User: The target is a DUF2378 family protein from Polyangium, possibly just one domain of it, and the binder is a 73-residue minibinder.

Target sequence: MQAVEPGRVVSKVRSLDELVGAHPESLRRIYAAGSALDPSSIGEGRGRVLALVAAPGAFLAVRSLVRLLATDLLPWEGKAIESEIGWNLLKGGRRVAPFRVERAESSLDGGPTLVFRYDDPAQGHAWPVRALRDELRSITPGLGIGPVIFDQGGAPRVIAWWGLSFSR

Starting binder: DKEFLAFVLAILAVALLSRSSSSSSSSSKKTVKDVIEAAINGDADGFRKVIRAASGGSVDEEVLEALLEALRR

This is the structural model for those sequences.
Amino acid sequence: MQAVEPGRVVSKVRSLDELVGAHPESLRRIYAAGSALDPSSIGEGRGRVLALVAAPGAFLAVRSLVRLLATDLLPWEGKAIESEIGWNLLKGGRRVAPFRVERAESSLDGGPTLVFRYDDPAQGHAWPVRALRDELRSITPGLGIGPVIFDQGGAPRVIAWWGLSFSR
Amino acid sequence: DKEFLAFVLAILAVALLSRSSSSSSSSSKKTVKDVIEAAINGDADGFRKVIRAASGGSVDEEVLEALLEALRR
């Protein structure tokens, strides 16, 4: 079947800007078709919030806001990945909020993915940061997307979709 | 780091709105923008007011108070 599929659409994606404001279900399908990443291949990347997950009736309003936020209103600029540890990048290149990097099974579909965990006791994050989990898959060379997941009491929820653009 | 925490709290506040009744109108868009701005600016009173107004008072109060406590730090 050569109908439009997430994988075919993904092969034409040239930047995360094309995905900003996409419906969460479309991002989920693109993510599902993505490939596992080697954490050592990422380095520093520029990040984007692609979608915020809200009530169904609020989707269009939140989508417009996500597109506005993609323009430089957010202090978060991306991530730096150094094999087993990573950092969030803020304006000015400040490295904050370190996380553990591991290969694991996606909480969404059980397939292989790259996971960023904020619950390592040695890093000492307080709630709510400690309850965050990011997942990331490659959708084209140098571009990855995945969910931001908040785990409250063992009930994980996707709260946002994000992406990373990185050089090889 | 307070800036990263504010960013996280803004995202989580949107998730709280998805647990309560909310409008699909332009007031929902203004509300989400106001929540994000309050969190980024460390405006705990503004954050509380916007969340309660948007949720109609149906937000989990323990979660809201925990978020406010995190923001005040």

What is the site like?

Advisor: It is a largely hydrophobic surface of helices, strands and loops, faced mainly by the binder's first helix. All structures and outcomes here are computed, with no experimental check.

User: Does V63L with A66R give this binder better affinity than the starting sequence has?

Advisor: Yes, predicted affinity is better, and this becomes the parent sequence. In binder helix 4, V63 only grazes target W127 and Q152, whereas the longer leucine packs against W127. R66 keeps alanine's contact with that ring, though it brings a like charge near target R130. Fuller coverage of the tryptophan may explain the gain, but neither substitution is tested alone.

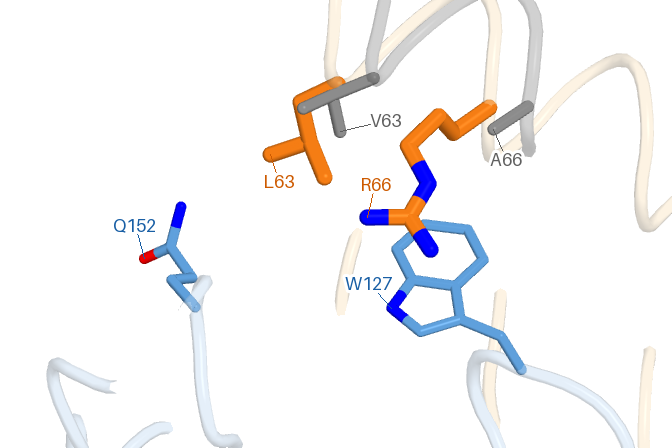
V63L and A66R by target W127 and Q152, with old side chains gray, new ones orange and target residues blue. These views use one predicted model apiece and draw its polar contacts as dashes; only those that persist from model to model count as bonds in the text.

User: Would the F4L variant be preferred over the parent sequence?

Advisor: No, the parent is predicted to bind far better. F4, in helix 1, nestles among target N88, V96, A97 and V129, and with leucine no reliable pose emerges. The pocket probably needs the larger, flat ring.

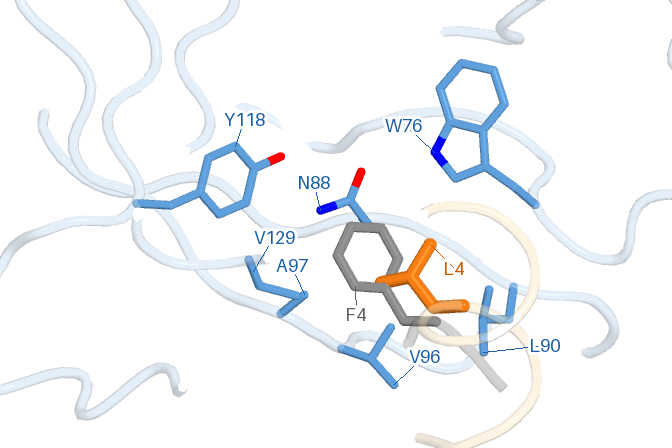
F4L among target W76, N88, V96, A97 and V129.

User: Should I prioritize S26E?

Advisor: There is no particular reason to, as predicted binding is about unchanged. Neither serine nor glutamate at this loop position holds a contact with the target.

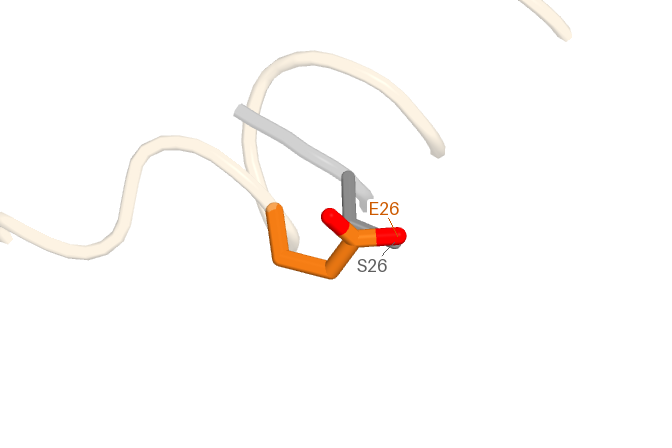
S26E, with no target residue close enough to draw.

User: Can you tell me whether V32A damages the interface?

Advisor: No damage is predicted, and no gain either. In helix 2, alanine still rests against target L65 as valine does, which may be why the smaller side chain suffices.

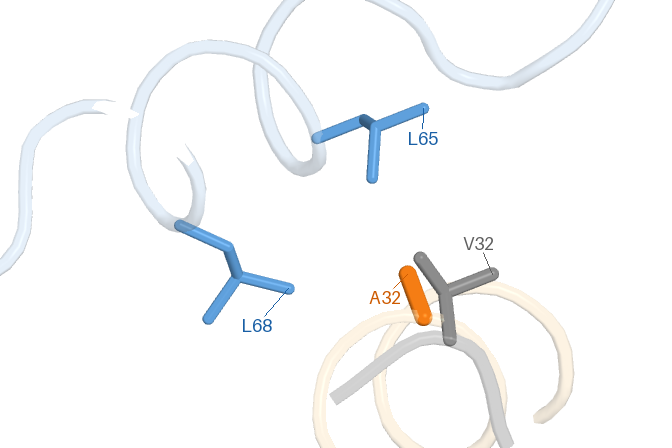
V32A beside target L65 and L68.

User: I'm worried F4L with S18N might wreck binding. Should I be?

Advisor: Yes, binding is predicted to worsen sharply. The parent has F4 in its pocket and S18, further along helix 1, against target A54, but this design has no dependable pose. F4L does as much alone, so we learn little about asparagine.

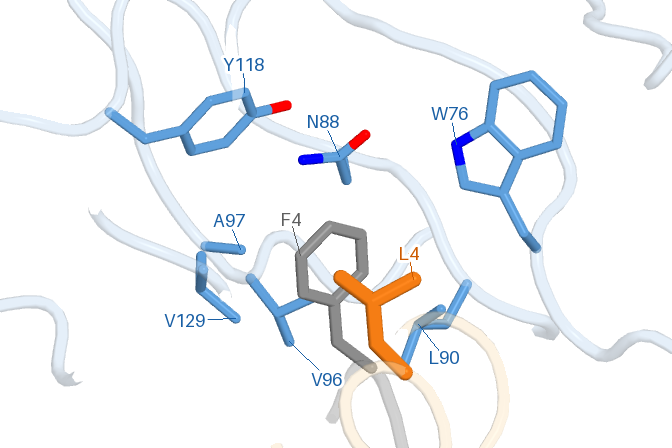
F4L, one of the two substitutions, near target N88, V96, A97 and V129.

User: Say whether D1Y raises binding.

Advisor: It doesn't; it lowers predicted binding greatly. The binder's N-terminal aspartate forms a salt bridge with target R94 and lies against V96. With tyrosine, the binder cannot be placed with confidence, plausibly because a bulky neutral ring replaces that charge pair.

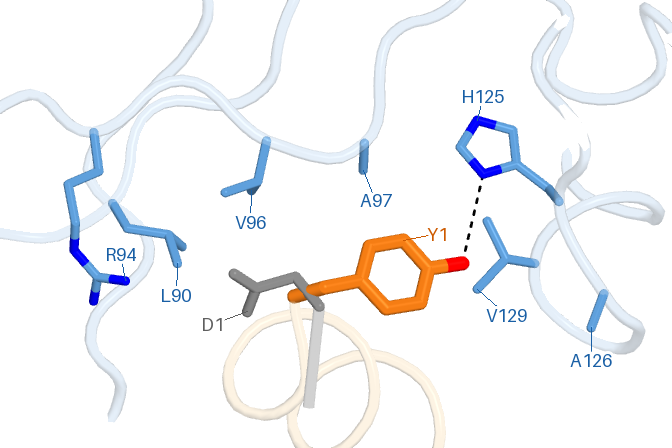
D1Y near target R94 and V96.

User: Do R19W, I36E and R66M together improve on the parent's affinity?

Advisor: No, predicted affinity is far poorer, with no convincing pose. In the parent, R19 in helix 1 sits near the like-charged target R157, R66 lies on W127, and I36 in helix 2 brushes target L65, L69, L73 and L74. A charged glutamate among those leucines is a likely culprit, though the three effects cannot be separated.

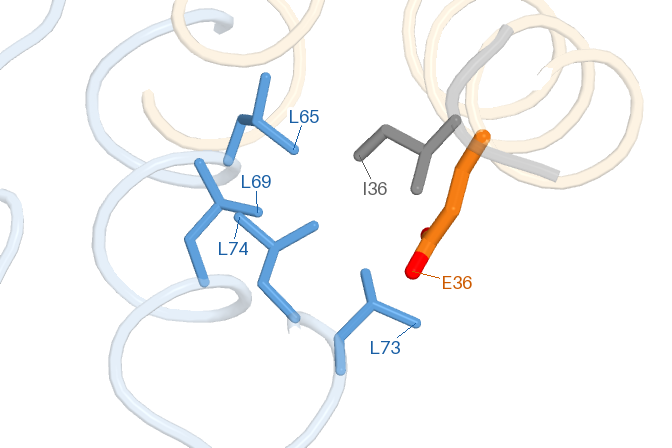
I36E by target L65, L69, L73 and L74, with the variant laid onto the earlier pose.

User: Would L67M be preferred for engaging the target?

Advisor: Yes, it is predicted to bind better and is carried into the parent sequence. Both residues pack from helix 4 onto target W127, so the contacts don't explain the gain. Flexible, polarizable methionine may simply fit the ring more closely.

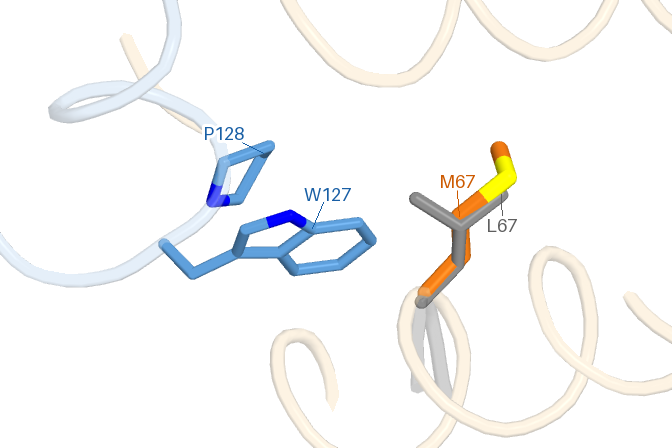
L67M beside target W127 and P128.

User: Should L12I be high on my list to make?

Advisor: Not especially; predicted binding barely moves. From helix 1, leucine touches target P128, F150 and I159. Isoleucine loses I159 but keeps the others, apparently enough on this nonpolar patch.

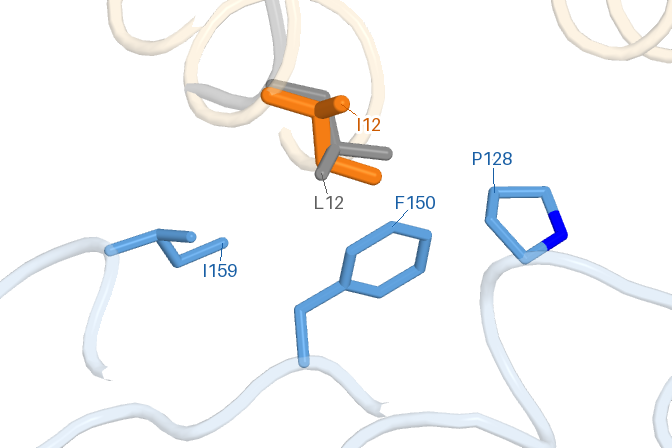
L12I with target P128, F150 and I159.

User: Does K29A harm the interface?

Advisor: No, binding is expected to hold. In helix 2, lysine merely skims target S64 and alanine skims L68, so there seems little to lose.

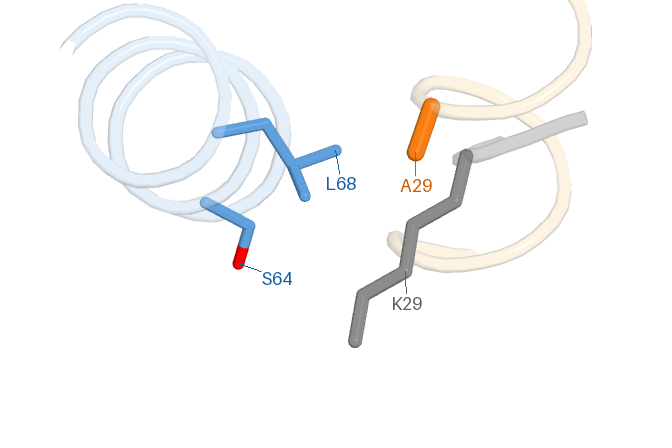
K29A near target S64 and L68.

User: Should I worry about F7L with R19Q?

Advisor: No, the pair is predicted to leave binding much as it is. In helix 1, L7 keeps phenylalanine's contacts with target L74 and W76 but loses V49. R19 hardly touches target A55, while neutral Q19 settles against R157. A small loss and a small gain could be cancelling.

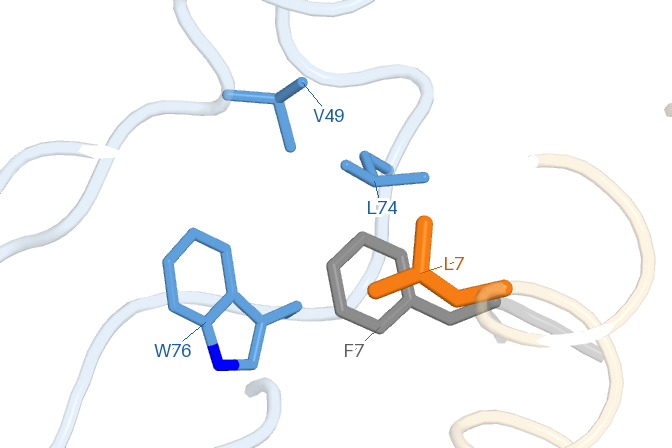
F7L against target V49, L74 and W76.

User: Say whether A15V, S18L and V32I together raise binding.

Advisor: They do in the prediction, and all three join the parent sequence. S18 has no stable contact in the parent, whereas leucine reaches target L52, A54 and V62. I32 adds target L68 to its L65 contact. V15 stays on target I159, although alanine's backbone hydrogen bond to R157 goes, and binder I11 and L12 lose touch with I159. Extra hydrophobic burial probably outweighs those losses, but no single substitution can be credited.

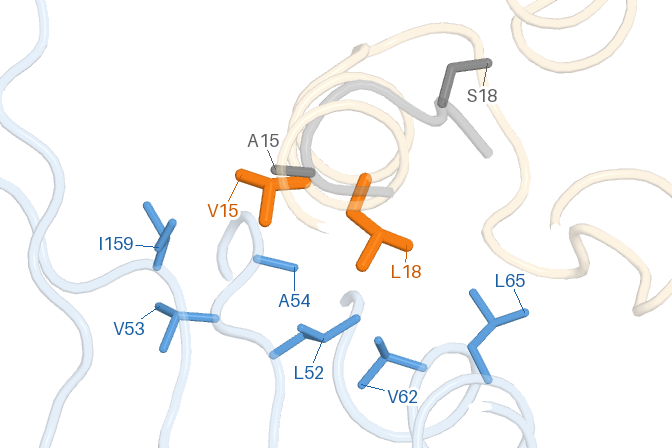
S18L and A15V by target L52, A54, V62 and I159, with the old binder laid onto the new pose.

User: Does F4S give better affinity than the parent has?

Advisor: No, predicted affinity is far poorer. Serine keeps target V96 but gives up N88, A97 and V129, and binder E3, F7 and I11 also lose contacts. As with leucine, removing the ring seems to unseat helix 1.

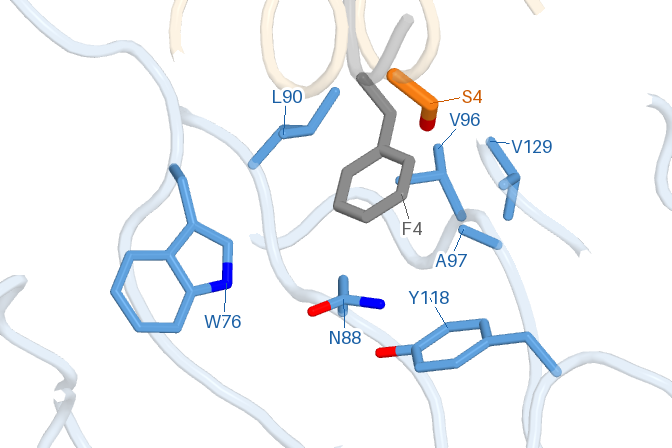
F4S among target N88, V96, A97 and V129.

User: Would a design with E3F, F7N and I11A be preferred?

Advisor: No, the parent is strongly favored in the prediction, and this design finds no trustworthy pose. In the parent's helix 1, E3 pairs with target R94 and touches P75, F7 covers V49, L74 and W76, and I11 meets L52. Removing a charge partner and so much hydrophobic surface could each contribute.

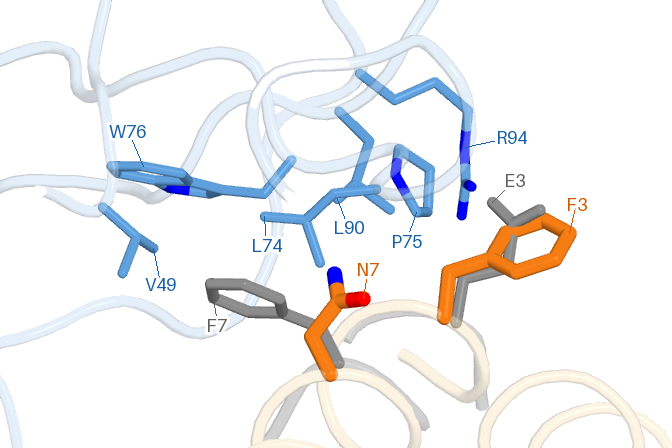
F7N and E3F near target V49, L74, P75, W76 and R94.

User: Should I prioritize L18F with K33L?

Advisor: No, deprioritize it; predicted binding falls. F18 keeps target V62 but trades L52 and A54 for A58, perhaps because the ring is too large for leucine's niche. In helix 2, K33 rests on target L73, while L33 has no lasting contact. Binder R19 also loses a hydrogen bond to target Q152. Either substitution could be responsible.

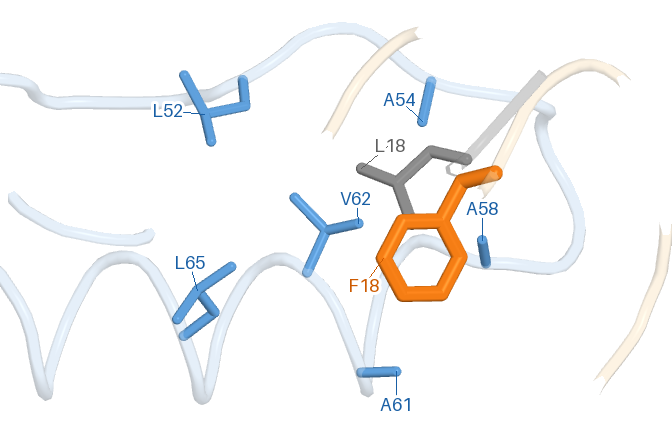
L18F among target L52, A54, A58 and V62.

User: Can you tell me whether S22K damages the interface?

Advisor: It likely doesn't, as modelled binding stays about level. This loop position makes no consistent target contact with either side chain.

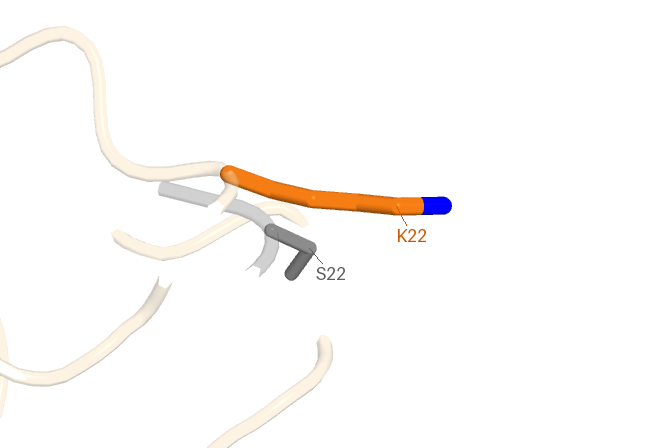
S22K, with no target residue near enough to show.

User: I'm worried about L9I, K29A and D34E together. Should I be?

Advisor: No, predicted binding stays about the same. In helix 1, I9 packs on target P128, which leucine only grazes. Position 29 swaps target L68 for L65, and helix 2 position 34 stays clear of the target with either acid. Minor gains and losses elsewhere seem to balance.

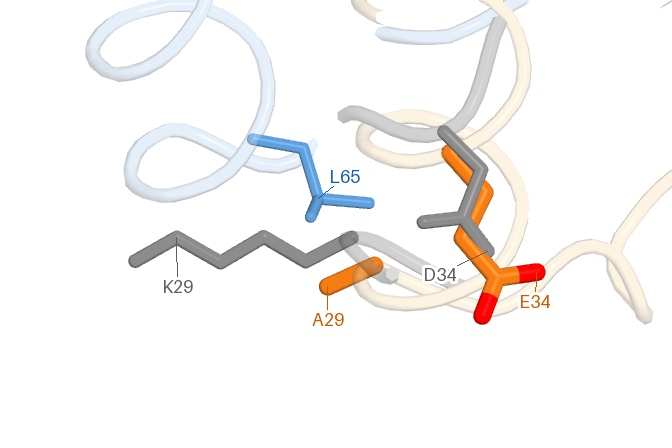
K29A and D34E with target L65, the old binder laid onto the new pose.

User: Which design is best overall?

Advisor: The one carrying A15V, S18L, V32I, V63L, A66R and L67M. It has a confidently modelled interface and is predicted to bind far better than the starting sequence.

Final binder: DKEFLAFVLAILAVVLLLRSSSSSSSSSKKTIKDVIEAAINGDADGFRKVIRAASGGSVDEELLERMLEALRR

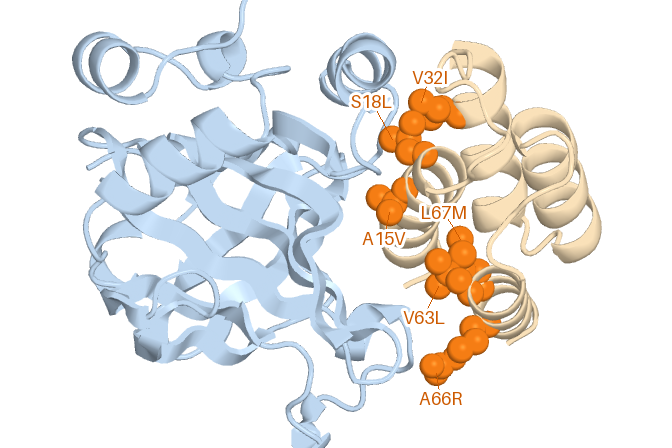
The final complex, target pale blue and binder pale orange, with side chains that differ from the start as orange spheres.

User: So what does this target want from a binder?

Advisor: The predictions favor phenylalanine at binder position 4, in the pocket of target N88, V96, A97 and V129, with acidic D1 and E3 facing target R94. Helix 1 should continue with hydrophobic side chains at 7, 8, 11, 12, 14, 15 and 18, with some latitude at 7 and 12. They also favor nonpolar residues at 32 and 36 against the target's leucines, and long side chains around target W127, notably methionine at 67, alongside L63 and R66. Positions 22, 26 and 29 tolerate the changes tried.

They argue against shrinking F4 or replacing D1 with tyrosine. Less certainly, since these come only in combinations, they disfavor stripping the charge and hydrophobic bulk from 3, 7 and 11, a charge at 36, and phenylalanine at 18 with leucine at 33.